The target is a GIY-YIG nuclease family protein from Jeotgalibacillus.

Target sequence: MERETDHYFYVLYCRDGSYYGGYTIDLDRRLEQHNAGTASKYTRTRRPVEMIHHEVFSTKREAMQAEYAFKKQTRRQKDRYLEERRECHASNSAKLSST

Starting minibinder: SRREYRRMRRRLYRLLREARRAGVSPADLRDLEDRVEQWVDFVEDHPGEPELINPFNGSLVSAIRSLARRARRAQ

Structure prediction before any mutation:
């Protein structure tokens, strides 16, 4: 039986300005794979990529549903989705600086 | 199945070619092509998820066809 683990939906910002939505259980490893060119055809030709967003879920299905919903969106919808999340996170994380 | 996936992938690229011939704008084509590539990547990253074969529950096929239809009418 597998162990319970966190499941992540994440968004990369690519060199050509496109967004890439993905799924992983290990954010750091997946980002390294993308920048090494061993993760996805989409990002291989669009390197380097930067992870600009992620969301945590308790199940794979939930994280994949978030990935699916993001990939389905037009660029305008993706911009709006990320802008709304940035505003929420910015208000919460202003005090969590390096101390 | 893998066979169903390959059939749908071929269909999507055919629909994109038809949309280009119909005169869909370069900006709209770029957005459609990107969303097709996102779907291809999604299915290839999640093998064994059979419900994923229908691209975004039909919305991608509908979007391509709708834009092509509008472009033909504008001629």

Nothing here is measured: all structures and all effects on binding are computed predictions.

## Mutant 1: V40->E

Binder V40, in helix 2, makes no lasting contact with the target. If V40->E is introduced, the predicted verdict for binding is improvement. The glutamate does not engage the target either, although binder L52 now rests against target M64. The contacts offer no direct explanation, so the benefit may be indirect. E40 joins the parent sequence.

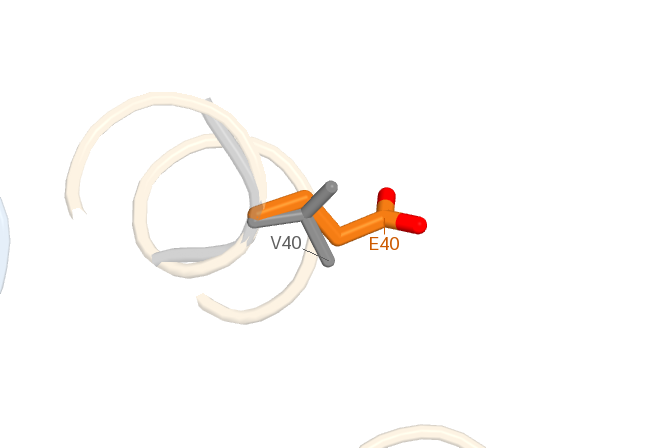
V40->E has no target residue near enough to draw; close-ups show the old side chain in gray, the new in orange and target residues in blue. These views use one predicted model apiece and draw its polar contacts as dashes; the text counts only contacts that most of the models share.

## Mutant 2: R35->H

Binder R35, in helix 2, hydrogen-bonds to the backbone of target K72 and lies along target Q73 and T74. For R35->H, predicted affinity falls sharply relative to the parent sequence. Histidine touches only K72. Binder D31 also loses target T74 and R75, and binder D34 its salt bridge to target K78. The shorter side chain probably cannot reach along this loop. R35 stays.

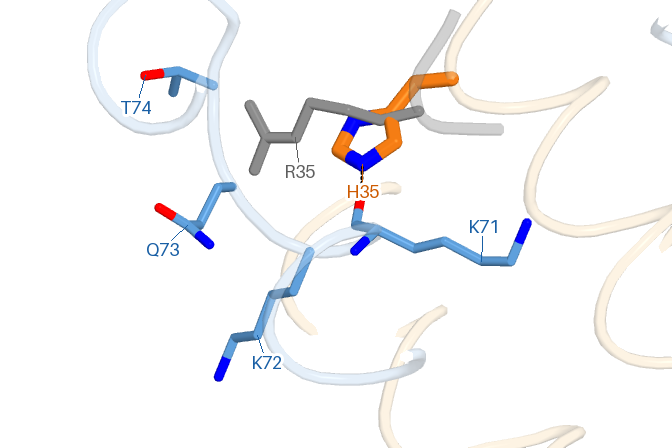
R35->H beside target K71, K72, Q73 and T74.

## Mutant 3: E51->Q

Binder E51, in helix 3, forms a salt bridge with target R61. According to the prediction, E51->Q makes the binder about as good at holding the target as before. Neutral glutamine leaves R61, and binder E49 loses its bridge to that arginine too. These charge pairs seem to add little, as is common where water competes for them. The parent sequence is kept.

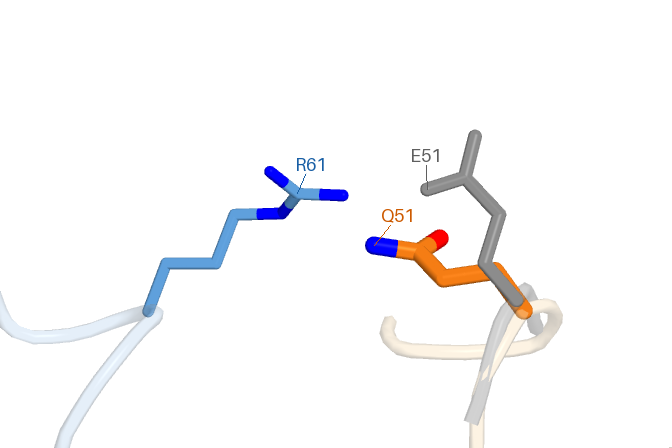
E51->Q beside target R61.

## Mutant 4: R35->Y

Binder R35 spans target K72 to T74 in the parent sequence. Introducing R35->Y greatly decreases modelled affinity. Like histidine, tyrosine touches only K72. Binder D31 loses its hydrogen bond to the backbone of target R75, and binder L52 and F56 slip off target Y68 and K72, respectively. A larger ring is apparently no replacement for arginine's flexible reach, and R35 remains.

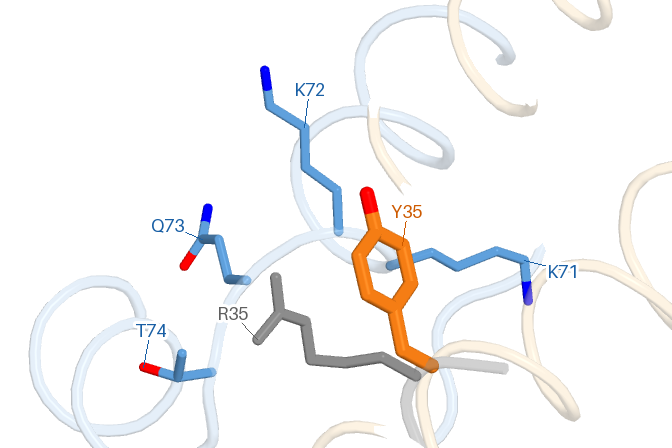
R35->Y with target K71, K72, Q73 and T74.

## Mutant 5: D31->S/E37->D/L52->W

In binder helix 2, D31 touches target T74 and hydrogen-bonds to the R75 backbone, while E37 lies against target Y42 and pairs with R46. Binder L52, in helix 3, contacts target M64, Q65 and Y68. If D31->S/E37->D/L52->W is tested, it should come out far behind the parent sequence.

S31 loses its contacts, and D37 keeps Y42 but not R46. W52 retains leucine's partners and adds target R61, while binder E49 loses its bridge there. Lost polar contacts or tryptophan's bulk could be responsible, but the substitutions cannot be separated. None is kept.

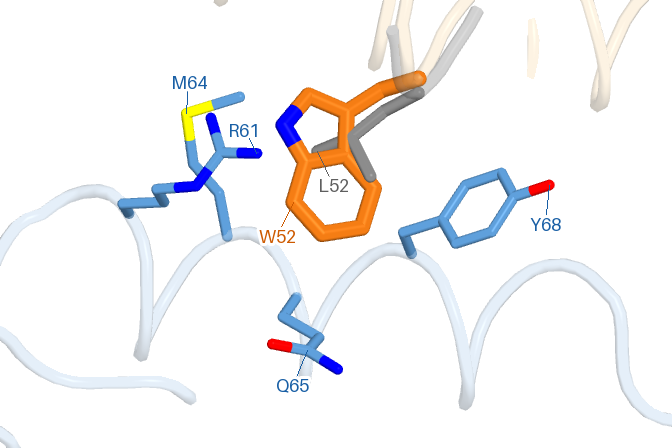
L52->W among target R61, M64, Q65 and Y68.

## Mutant 6: D41->S/E51->N/F56->A

Binder D41, in helix 2, hydrogen-bonds to target Y20 and S40 and forms a salt bridge with K71, despite sitting near the like charge of target E67. Binder E51 pairs with target R61, and binder F56, in helix 3, rests on target Y68, K71 and K72. Under D41->S/E51->N/F56->A, predicted affinity goes down steeply.

S41 still touches Y20 and hydrogen-bonds to K71, but cannot form a salt bridge. N51 and A56 are out of contact. Since losing the R61 pairing was tolerated in mutant 3, the missing carboxylate at 41 or ring at 56 is the likelier cause. The parent sequence stands.

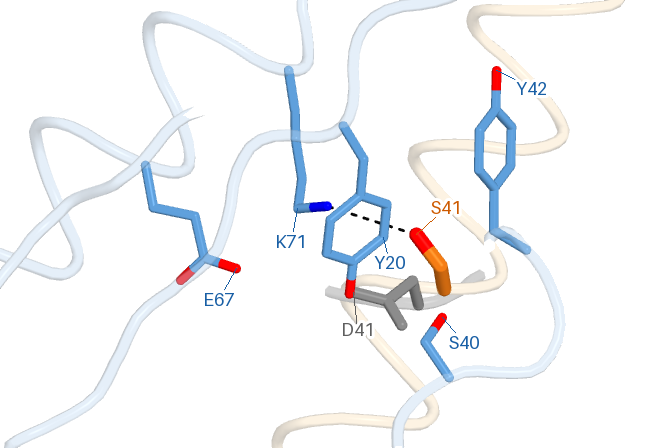
D41->S with target Y20, S40, Y42, E67 and K71.

## Mutant 7: R35->K

This substitution preserves the positive charge of binder R35, which contacts target K72, Q73 and T74. With R35->K, the computed verdict is severe impairment of binding. Lysine, like both rings, touches only K72, and binder D41 loses its bridge to target K71. Charge alone is evidently insufficient. Arginine's length and flat guanidinium group probably let it lie along the loop, and it is retained.

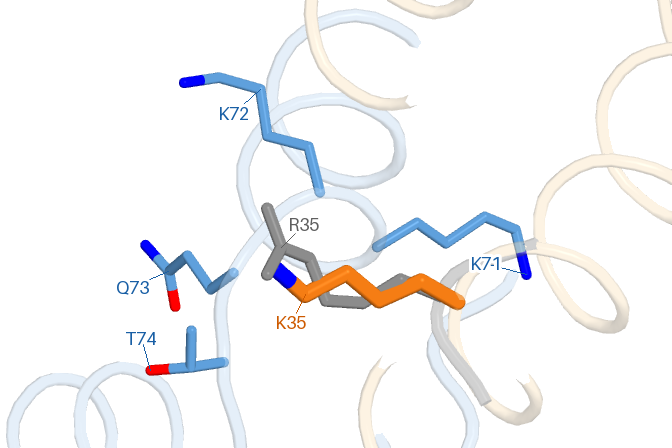
R35->K next to target K71, K72, Q73 and T74.

## Mutant 8: D41->Y

Binder D41 links target Y20, S40 and K71. For the D41->Y variant, predicted affinity falls far below that of the parent sequence. The ring lies against target K41 and Y42 instead, giving up aspartate's hydrogen bonds and salt bridge. Binder D34 and E49 lose their bridges as well. The site appears to need a compact carboxylate, even with target E67 nearby. D41 stays.

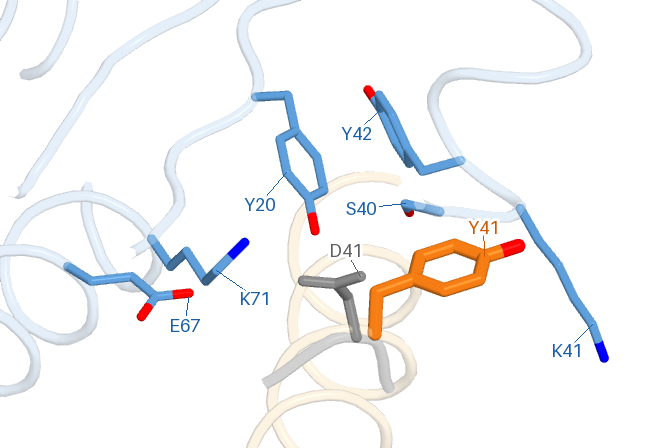
D41->Y amid target Y20, S40, K41, Y42, E67 and K71.

## Mutant 9: D45->H

Binder D45, at the end of helix 2, sits near the like charge of target E67 and has no steady favorable partner in the parent sequence. The model has D45->H making the binder better at holding the target. Histidine hydrogen-bonds to target R30 and the A39 backbone, and leans on S40. Binder L52 gains a backbone hydrogen bond to target Y68, while binder H46 leaves target Y23. Trading repulsion for hydrogen bonds plausibly explains the gain. H45 is carried forward with E40.

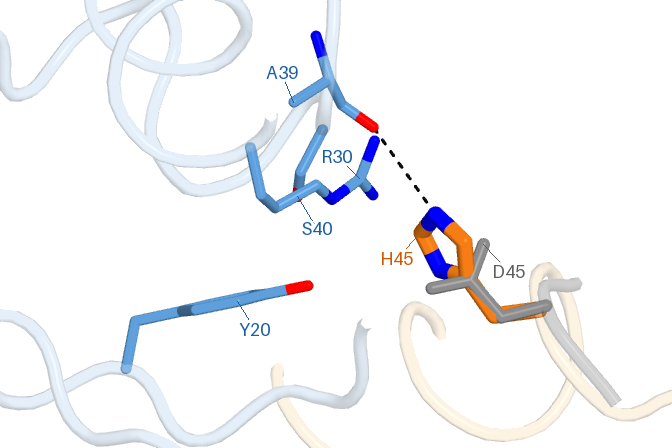
D45->H with target Y20, R30, A39 and S40.

## Mutant 10: Q38->H

Binder Q38, in helix 2, hydrogen-bonds to target Y42 and the Y19 backbone, and nestles against Y42 and K71. Introducing Q38->H leaves expected affinity essentially unchanged. Histidine preserves these contacts apart from the hydrogen bond to Y42, which therefore looks dispensable. Q38 remains in the parent sequence.

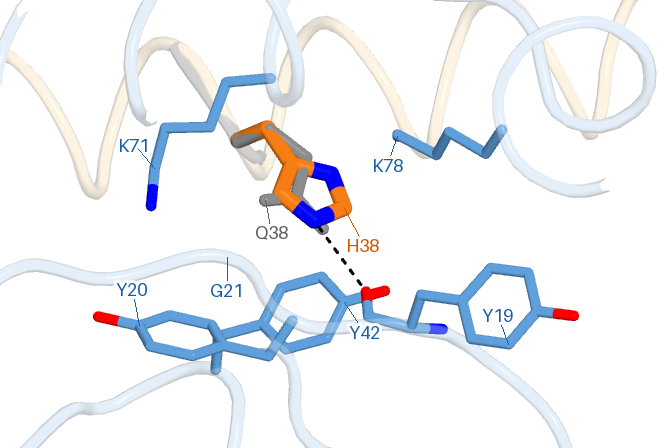
Q38->H near target Y19, Y20, G21, Y42, K71 and K78.

## Mutant 11: E37->R

Binder E37 rests against target Y42 and forms a salt bridge with R46. E37->R is predicted to come out about level with the parent sequence. Arginine loses the bridge but still covers Y42, and binder L52 leaves target M64. Tolerance of a reversed charge suggests that the R46 pairing contributes little. The substitution is not adopted.

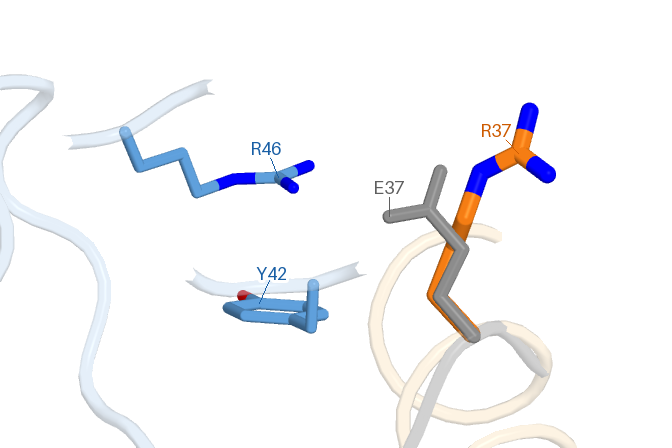
E37->R beside target Y42 and R46.

## Mutant 12: P55->A/F56->R/S59->G

In binder helix 3, P55 grazes target Y68, F56 lies against target Y68, K71 and K72, and S59 brushes target K72. Under P55->A/F56->R/S59->G, modelled affinity goes down. None of the new residues holds a contact, and binder F42 and L52 both lose target M64. Placing a positive charge where a ring met the target's lysines is a plausible cause, though this mutant does not isolate it. All are discarded.

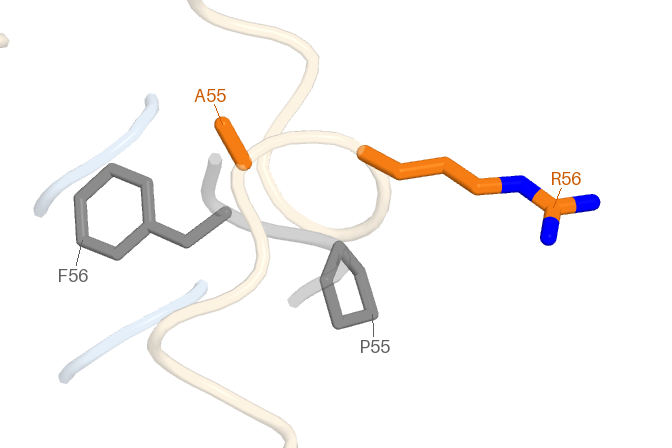
F56->R and P55->A, with the old binder overlaid on the new pose and no target residue close enough to draw.

## Mutant 13: Q38->L

Binder Q38 offers hydrogen bonds to target Y19 and Y42 and also touches K71. If Q38->L is introduced, the predicted verdict is no real change in binding. Leucine cannot make those bonds but fits against target Y20, Y42 and K71. Binder D34 loses target K78 and binder R35 loses target Q73, without evident net cost. Nonpolar contact may compensate. The parent sequence is unchanged.

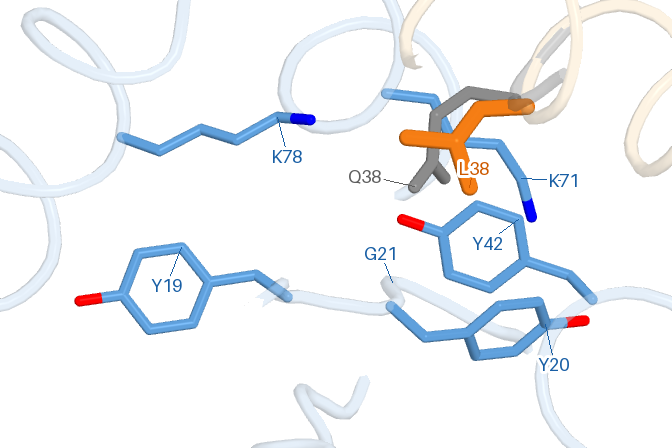
Q38->L near target Y19, Y20, G21, Y42, K71 and K78.

## Mutant 14: F56->L

The ring of binder F56 covers target Y68, K71 and K72. For F56->L, computed affinity falls sharply relative to the parent sequence. Leucine keeps Y68 and K72 but misses K71. Binder D41 also sits less closely against K71, and binder F42 leaves target M64. A broad aromatic face probably suits the tyrosine and lysine chains, although the contacts do not explain why mutant 12 suffers less. F56 stays.

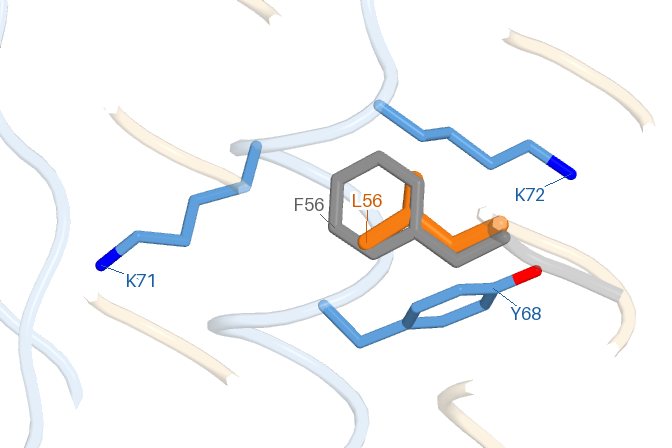
F56->L against target Y68, K71 and K72.

## Mutant 15: Q38->E

Binder Q38 is a neutral residue touching target Y19, Y42 and K71. According to the prediction, Q38->E makes the binder no better or worse at holding the target. Glutamate forms salt bridges with target K71 and K78 and hydrogen-bonds to the G21 backbone. Meanwhile, binder D34 swaps target K78 for R46 and loses its hydrogen bond to target Y42, and binder R35 loses its bond to the target K72 backbone. Gains and losses seem to cancel, and Q38 is kept.

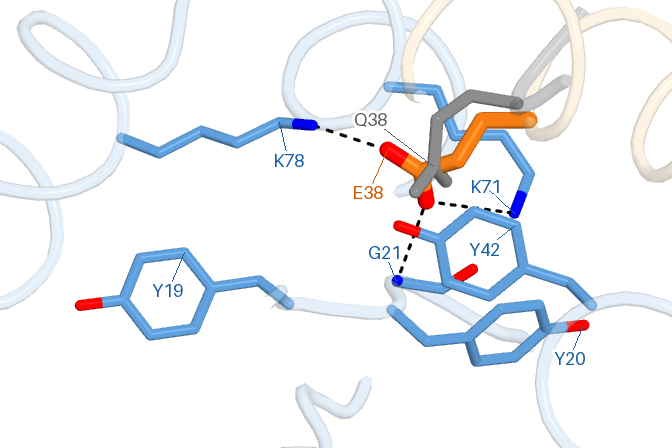
Q38->E near target Y19, Y20, G21, Y42, K71 and K78.

## Mutant 16: E37->L/F42->W/H46->Q

Binder E37 contacts target Y42 and R46. Binder F42, in helix 2, sits against target M64, E67, Y68 and K71, and binder H46, in the following loop, touches M64 and hydrogen-bonds to E67. Introducing E37->L/F42->W/H46->Q greatly decreases predicted affinity.

The model cannot place this binder reliably, so no new contacts can be read. Because position 37 tolerates arginine, crowding by W42 or the loss of H46 seems the likelier cause, but neither is tested alone. The parent sequence stands.

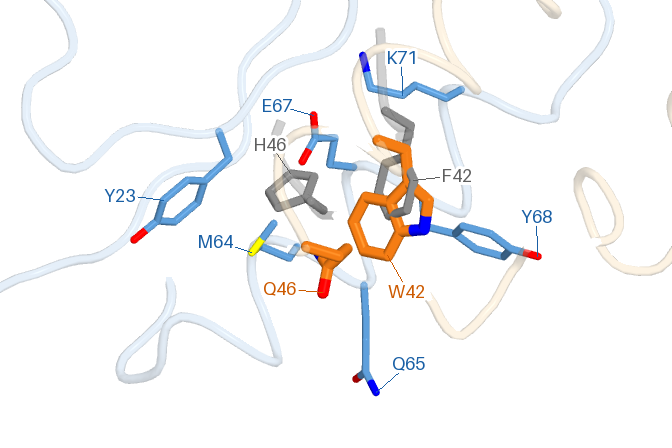
F42->W and H46->Q with target Y23, M64, Q65, E67, Y68 and K71.

## Mutant 17: D41->Y/L52->M/P55->V

Binder D41 bonds to target Y20, S40 and K71. Binder L52 contacts target M64, Q65 and Y68, and binder P55 only skims Y68. In the model, D41->Y/L52->M/P55->V comes out far behind the parent sequence.

Y41 shifts to target S40, K41 and Y42, hydrogen-bonding to the K41 backbone. M52 keeps leucine's neighbors but loses the backbone hydrogen bond to Y68, and V55 settles against that ring. D41->Y was very costly alone in mutant 8 and could account for this result, leaving the other substitutions unresolved. None is carried forward.

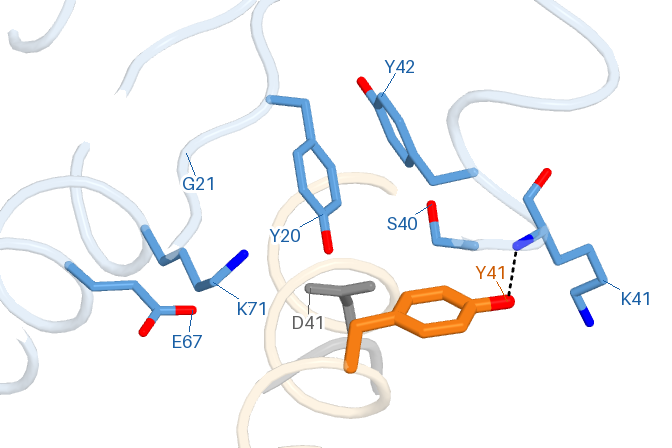
D41->Y amid target Y20, G21, S40, K41, Y42, E67 and K71.

## Mutant 18: Q38->N/P50->A/P55->G

Binder Q38 contacts target Y19, Y42 and K71. In binder helix 3, P50 has no regular partner and P55 grazes target Y68. Under Q38->N/P50->A/P55->G, predicted affinity goes up.

N38 touches only K71, A50 remains out of contact, and G55 still just brushes Y68. Elsewhere, binder E44 hydrogen-bonds to the backbone of target K41, binder H46 settles against target E67, and binder F56 gains a backbone hydrogen bond to target Y68. Removing rigid prolines may let helix 3 seat differently, but no single substitution can be credited. All enter the parent sequence.

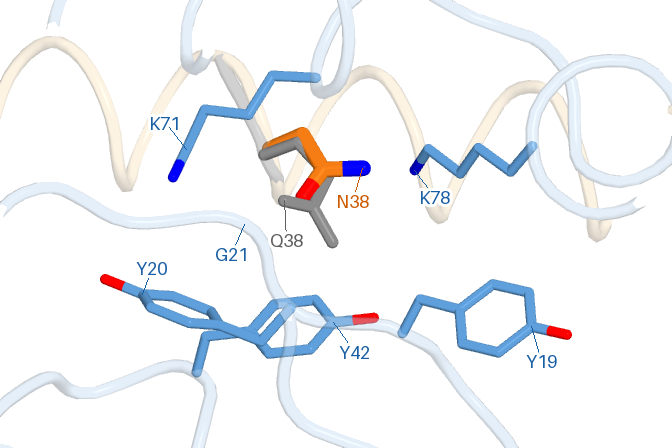
Q38->N near target Y19, Y20, G21, Y42, K71 and K78.

## The resulting design

The best design is mutant 18, which carries Q38->N/V40->E/D45->H/P50->A/P55->G relative to the start. It is predicted to bind far better than the starting minibinder, and its interface is modelled with confidence.

Final sequence: SRREYRRMRRRLYRLLREARRAGVSPADLRDLEDRVENWEDFVEHHPGEAELINGFNGSLVSAIRSLARRARRAQ

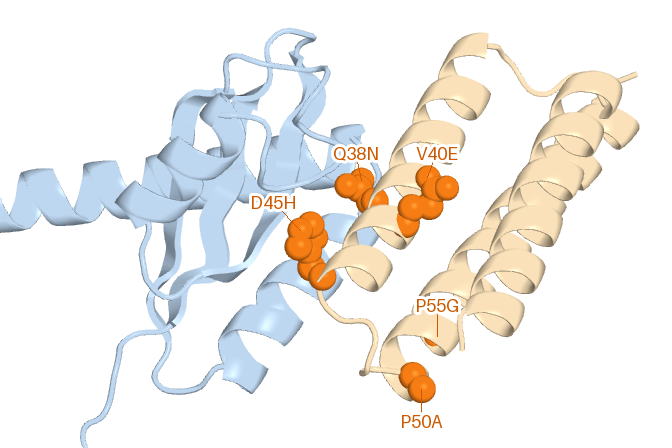
The final complex, with the target in pale blue, the binder in pale orange and side chains that differ from the start as orange spheres.

## What the target wants

The predictions favor arginine at binder position 35, reaching along target Q73 and T74; aspartate at 41, joining target Y20 and K71; and phenylalanine at 56, covering target Y68, K71 and K72. At 45 they prefer histidine, which bonds to target R30 and A39, over an acid near target E67. Binder F42, H46 and L52 cover the target helix around M64 and Y68, and D31 holds target T74 and R75. These look worth keeping, though they were changed only in combinations.

Binder position 38 accepts polar, acidic and nonpolar side chains, and the salt bridges from 37 and 51 appear optional. Glutamate at 40 is favored without touching the target, while N38, A50 and G55 are supported only as a set.

The predictions argue against lysine, histidine or tyrosine at binder position 35, a bulky ring at 41, and giving up the aromatic ring at 56, even for another hydrophobic side chain.